The target was a MarR family transcriptional regulator from Gammaproteobacteria.

Target sequence: MKTLNPRGKTLVELWLASERLSARIDHSLGAVHGIGYVEFMVLYQLASSPDQRMRRVDLASAIGRTASGVTRLLKPMEKIGLVERDVSERDARVSLVALTRTGRSRLDEALTTVNELGARLTNALGDSQLDSAAAALAILRD

Starting nanobody, numbered sequentially along the chain: QVQLQESGGGLVQAGGSLRLSCAASGSNFRNVEMGWYRQAPGKQREFVAISGVYITRYAGSVKGRFTISRDNAKNTVYLQMNSLEPEDTAVYYCNVRINGRSYWGQGTQVTVSA

Folding the sequences together gives this model.
């Protein structure tokens, strides 16, 4: 009889926790700010990037999506002015996604909700547990 | 391309202070997350502190004793370490995250004697 070993079980638990937490965050962001969690992650990644812009391929990699998936995500965001298209100064063939002033403002508003959710959704964890989890996740997402 | 150089490590007595620096070069570092990790002999690398546009966070074991800061004009991040304890002995590594990719320095040794 074959069973999941501890490392395999950890990957299963990570998936279950991620799905459950993401759904709750997505619901709250949609209800309060009119953007979902993945839109929030796009804005957050751009704000944390040099000059608040990224290549589409880098953005796709950073949020765990395909290039086509990112393109579909970005179209409605562009229409409501949260992001815009840009080109690299070094190579005009390079397509960049840039954070707009409106997108930055929406991100700033959404951060309050995410911080409140973070406190509630992780309230059963101590500081040591949070530190250990952060270190482990930083390694796994490299 | 991206290069990180830590400095400021050394030997210090318990209760003392050190200030680590990490000079970054080879890219535009505006708005990027920069931080510090450490690794003691025989242990896994652990988080110490991070500074970004929307975040400043410390590991629980160093909160109140360590302060992260940065000088964006010099592309440099600092770690002020006060009230050092022997348990803080480790190699301290600078970390920068750009476009979803992590870059690491070679590390600087901090040794805290009893």
């Amino acid at each position: 009889m074959k069973t999941l070993n501890p490392r395999g079980k950890t990957l299963v638990e990570l998936w279950l926790a991620s799905e459950r937490l993401s759904a709750r965050i997505d619901h709250s962001l949609g209800a309060v700010h009119g953007i979902g969690y993945v839109e929030f992650m796009v804005l957050y990644q751009l704000a944390s990037s040099p000059d608040q812009r990224m290549r589409r391929v880098d953005l796709a990699s950073a949020i765990g999506r395909t290039a086509s998936g990112v393109t579909r995500l970005l179209k409605p965001m562009e229409k409501i002015g949260l992001v815009e298209r840009d080109v690299s100064e070094r190579d005009a063939r390079v397509s960049l996604v840039a954070l707009t002033r409106t997108g930055r403002s929406r991100l700033d508003e959404a951060l309050t909700t995410v911080n409140e959710l973070g406190a509630r959704l992780t309230n059963a964890l101590g500081d040591s547990q949070l530190d250990s989890a952060a270190a482990a996740l930083a390694i796994l997402r490299d | 391309q991206v290069q990180l150089q830590e400095s400021g490590g050394g030997l210090v007595q318990a209760g003392g202070s050190l200030r680590l620096s990490c000079a970054a070069s080879g890219s535009n570092f505006r708005n990027v997350e920069m931080g510090w990790y450490r690794q003691a002999p025989g242990k896994q690398r652990e988080f110490v502190a991070i500074s970004g546009v929307y975040i400043t966070r410390y590991a629980g074991s160093v909160k109140g004793r360590f302060t992260i800061s940065r000088d964006n004009a010099k592309n440099t991040v600092y770690l002020q370490m006060n009230s050092l304890e022997p348990e803080d002995t480790a190699v301290y590594y600078c970390n920068v995250r750009i476009n979803g990719r992590s870059y690491w320095g070679q590390g600087t040794q901090v040794t805290v004697s009893a």

Nothing was measured at the bench; all structures and outcomes described here were computed by structure prediction.

## Y54→V

Given Y54→V, the binder was predicted to bind much worse than the starting design, which remained the running best. In CDR2, Y54 had packed against the target's helical residues Y44, A47, R104, L107, D108 and L111, and hydrogen-bonded to R104 and D108. The valine candidate could not be placed reliably. Valine lacks both the broad ring and the hydroxyl, so the swap probably removed an anchor suited to this partly hydrophobic, partly charged patch.

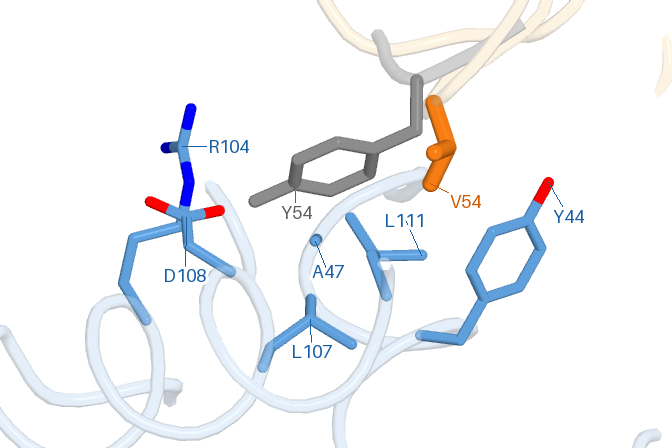
Y54→V laid onto the earlier pose near target Y44, A47, R104, L107, D108 and L111, with the old side chain gray, the new one orange and target residues blue. In every panel, a dashed line is a polar contact in that particular model; some don't hold up in repeat predictions, and the text doesn't count them.

## G100→I

G100→I yielded a binder expected to grip the target less firmly than the running best. The CDR3 glycine had only grazed target A62, and with isoleucine the binding arrangement became uncertain. A branched side chain may have crowded the site or restricted the loop's backbone.

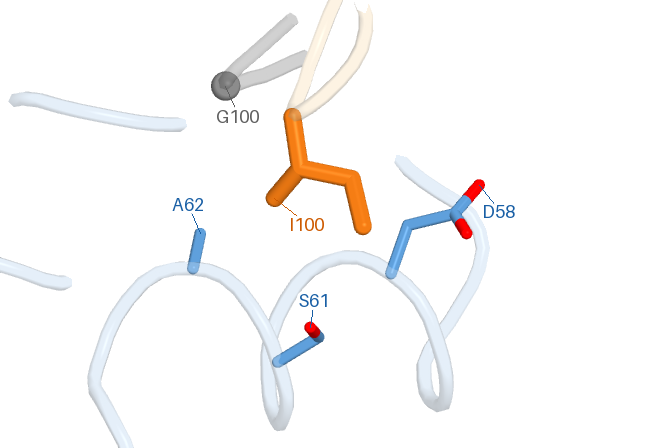
G100→I beside target D58, S61 and A62.

## S102→R

S102→R was a predicted loss for binding. This CDR3 serine had hydrogen-bonded to target D142. Arginine might in principle pair with that aspartate, but no dependable pose emerged. Its length, or the like charge of the neighboring target R141, may have counted against it.

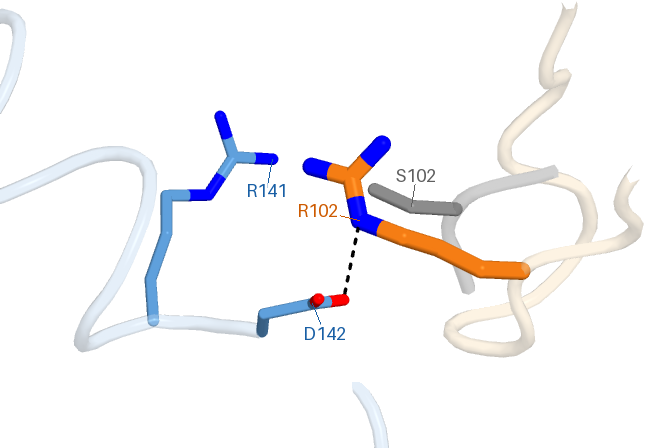
S102→R beside target R141 and D142.

## E33→G

Next to the running best, the E33→G candidate was predicted to bind far worse. E33, in CDR1, had formed a hydrogen bond with target Y44, and the glycine candidate had no well-defined position on the target. Removing the carboxylate presumably cost that bond, and glycine may also have loosened the local backbone.

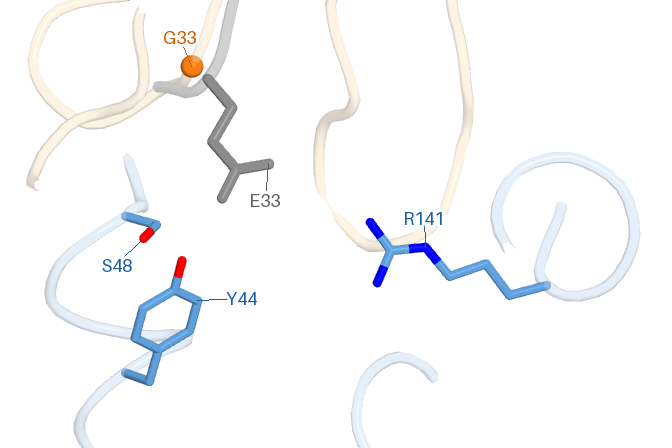
E33→G laid onto the earlier pose near target Y44, S48 and R141.

## V53→A

With V53→A, the binder was expected to bind much better, and this candidate became the running best. The CDR2 valine had lightly touched target A47 and R104, whereas alanine brushed only A47. The gains lay elsewhere: binder N31 now packed on target S48, and binder framework residue F47 on target A134 and A135, although binder N99 lost its packing on target M54. Trimming the side chain next to the Y54 anchor may have let the whole nanobody settle more closely.

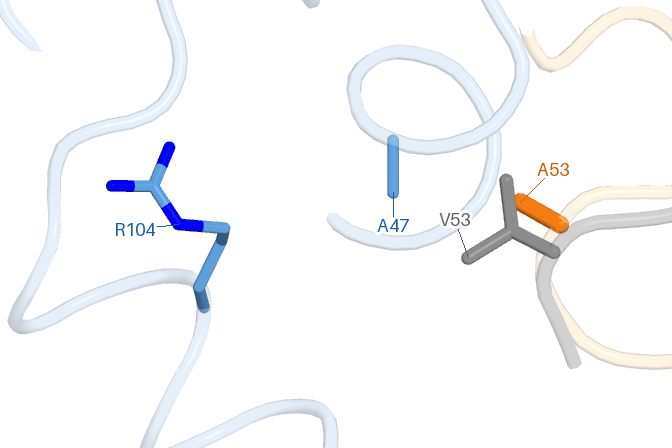
V53→A beside target A47 and R104.

## G100→I alongside A53

On this background, G100→I produced a binder with a far weaker predicted grip than the running best. The glycine now lay in slight contact with target M54 and A62, and isoleucine again left the pose unresolved. The change in CDR2 had apparently not made CDR3 any more tolerant of bulk.

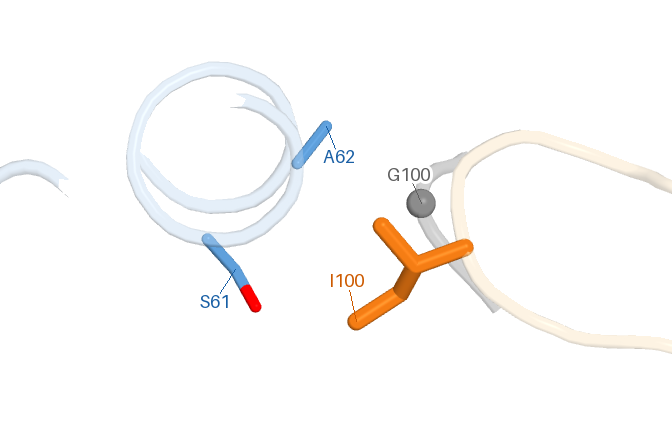
G100→I beside target S61 and A62.

## V32→I

V32→I was a large computed loss for binding. In CDR1, valine had packed on P50 in a target loop, and isoleucine reached both P50 and S49. However, binder F47 lost its packing on target A134 and A135, and binder W104 its hydrogen bond to target D142. One extra methylene may have tilted the nanobody, adding a local contact at the expense of the framework's.

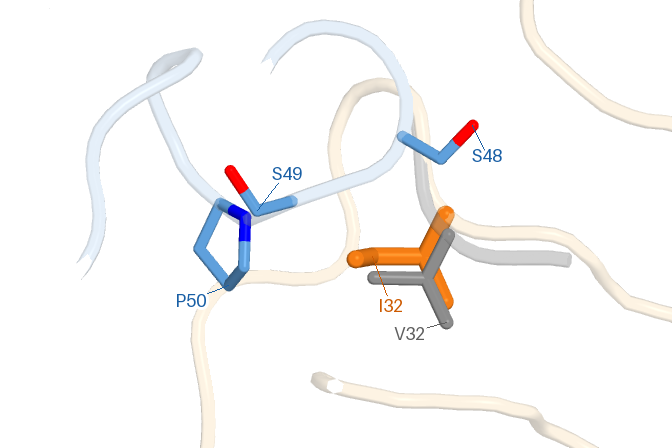
V32→I beside target S48, S49 and P50.

## R57→K

Compared with the running best, the R57→K candidate was modelled as binding worse. Lysine kept this CDR2 position's salt bridge with target D131, yet binder F47 came away from target A134 and A135. Charge alone thus seemed insufficient; arginine's longer reach and flat guanidinium group may have held the framework at a better angle.

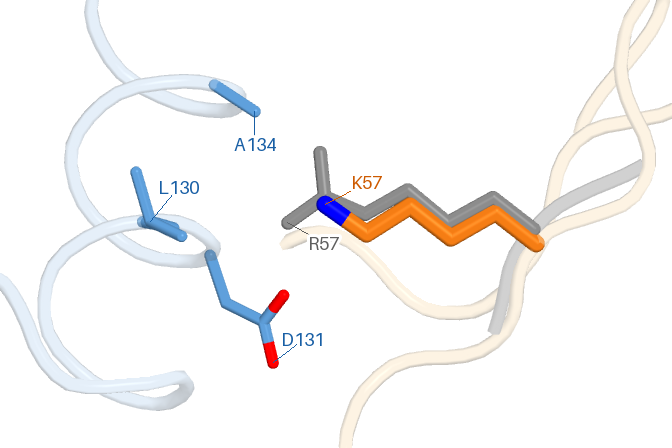
R57→K beside target L130, D131 and A134.

## A59→E

If given A59→E, the binder was likely, by prediction, to bind much worse. The CDR2 alanine had sat at the edge of target D131, and the glutamate candidate gave no trustworthy pose. A larger, negatively charged side chain plausibly crowded and repelled the aspartate with which binder R57 paired.

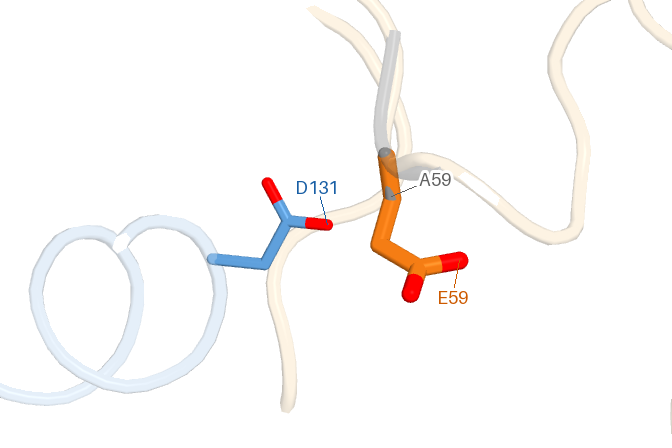
A59→E laid onto the earlier pose near target D131.

## G100→E

G100→E yielded a binder predicted to hold the target far less firmly than the running best. Where glycine had hardly met target M54 and A62, glutamate packed on target Q45 and A62, hydrogen-bonded to Q45 and formed a salt bridge with R141. Binder N99 also gained contacts with target S49 and M54. Meanwhile, binder N28, Y37 and F47 lost their packing on target P50, A135 and A134, respectively. Accommodating even a chemically well-matched side chain seemed to displace the rest of the interface.

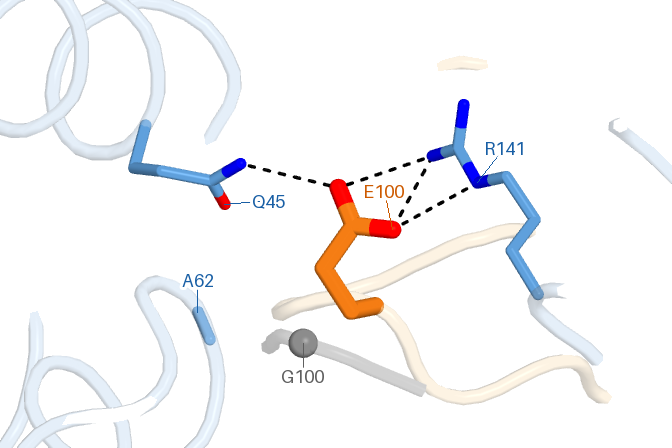
G100→E beside target Q45, A62 and R141.

## A59→P

A59→P was a heavy loss for predicted binding. Proline packed on target D131, which alanine had only skimmed. Binder E33 and R97 gained salt bridges with target R141 and D142, respectively, and binder N99 regained target M54. But E33 lost its hydrogen bond to target Y44, while binder Y37 and W104 lost their packing on target A135 and A138. Since the uncharged proline fared as poorly as glutamate, size may have mattered here, perhaps compounded by proline's rigid backbone.

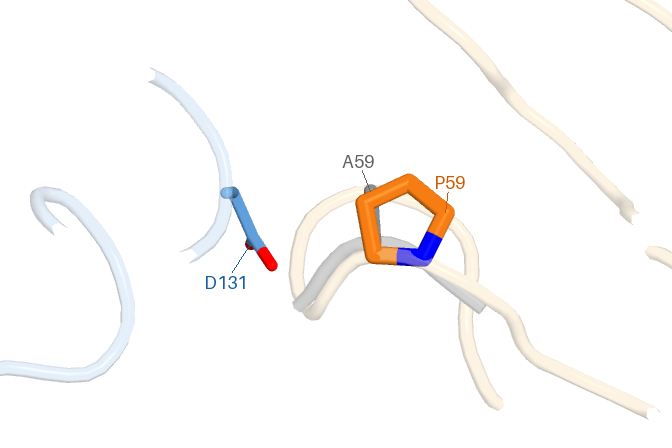
A59→P beside target D131.

## R30→H

Next to the running best, the R30→H candidate was predicted to bind about equally well, and it was not carried forward. The CDR1 arginine had formed a salt bridge with target D51, whereas histidine merely brushed target S49 and P50. That bridge apparently contributed little, as is common for ion pairs exposed to water.

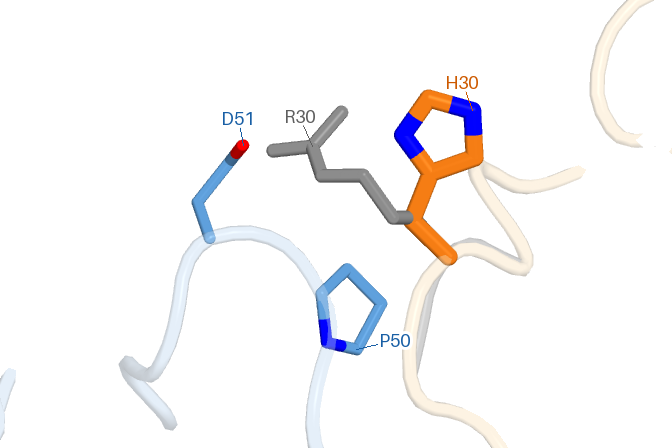
R30→H beside target P50 and D51.

## G100→A

Given G100→A, the binder was expected to bind far worse. Alanine turned glycine's glancing contact with target A62 into packing, and binder N99 regained target M54, but binder F47 and W104 lost their packing on target A134 and A138. Small, bulky and charged replacements had now all fared worse, suggesting that CDR3 needed either glycine's backbone freedom or the absence of any side chain.

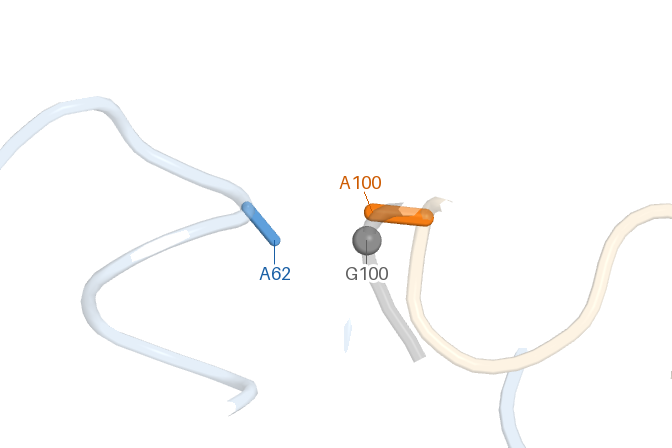
G100→A beside target A62.

## S27→Y

S27→Y gave a binder whose computed grip was much weaker than that of the running best. In CDR1, tyrosine packed on target P50, which serine had scarcely reached. Binder R97 gained a salt bridge with target D142, and binder N99 packed on target M54. However, binder N28, N31 and Y37 lost their packing on target P50, S48 and A135, respectively. Aromatic rings often sit well against proline, but this one probably displaced neighbors that already fitted the loop.

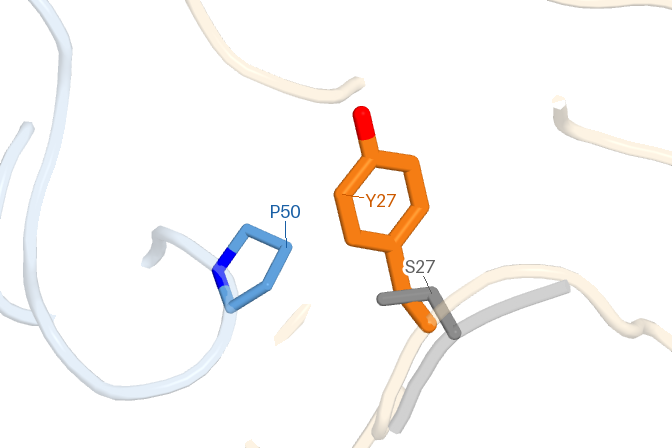
S27→Y beside target P50, with the old binder laid onto the new pose.

## R97→I

R97→I was a predicted gain for binding, and it joined A53 in the running best. The CDR3 arginine had packed against target R141, bringing two positive charges close together; isoleucine touched R141 only faintly. Binder N99 regained target M54, binder R101 packed on target D142, and binder S102 exchanged its hydrogen bond to D142 for one to the backbone of target A138. Binder F47 lost its packing on target A135, and binder I98 on target P50. Relief of charge repulsion was the likeliest explanation, although a single swap could not separate charge from shape.

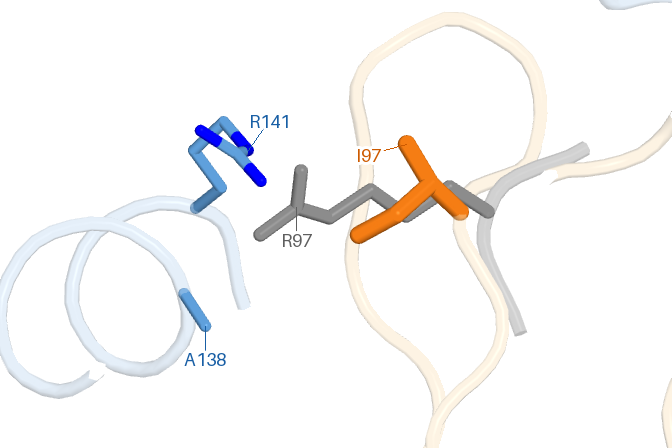
R97→I beside target A138 and R141.

## R30→K

Against the running best, the R30→K candidate was modelled as binding about equally well, and arginine was retained. In this background R30 no longer bridged to target D51, and arginine and lysine alike only skirted target S49 and P50. As with histidine, the position appeared peripheral.

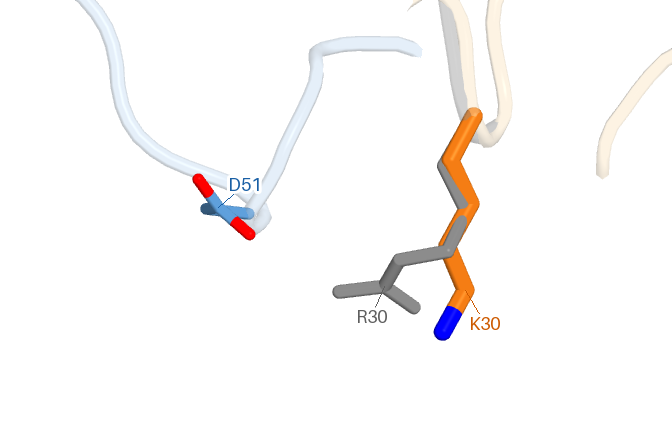
R30→K beside target D51.

## What the predictions favored

The best design overall carried V53→A and R97→I. It had a confidently modelled interface and was predicted to bind far better than the starting nanobody.

Final sequence: QVQLQESGGGLVQAGGSLRLSCAASGSNFRNVEMGWYRQAPGKQREFVAISGAYITRYAGSVKGRFTISRDNAKNTVYLQMNSLEPEDTAVYYCNVIINGRSYWGQGTQVTVSA

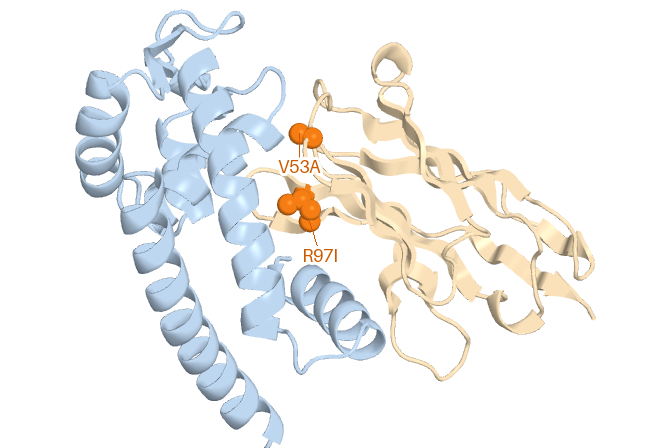
The final complex, with the target pale blue, the binder pale orange and the side chains that differ from the start as orange spheres.

The predictions favored a binder with tyrosine at 54, covering the target patch from Y44 and A47 to L107 and L111 and bonding to R104 and D108, with a small alanine beside it at 53. They also favored binder E33 as a hydrogen-bond partner for target Y44, arginine over lysine at binder 57 opposite target D131, and a short serine at binder 102. Binder 97 did better uncharged next to target R141.

Two further surfaces carried the modelled interface. Binder N28, N31 and V32 fitted against target S48 and P50, and the framework aromatics Y37, F47 and W104 lay along the target helix from D131 to I139. These aromatics were never swapped, but several weaker candidates lost some of their packing.

The changes to avoid, according to the predictions, were added bulk at binder S27, V32, A59 or S102, an acidic residue facing target D131, and any side chain at binder G100. Binder position 30 tolerated both alternatives tried. A new local contact was often accompanied by losses elsewhere, and both predicted improvements came from swaps that reduced the edited residue's own contact with the target.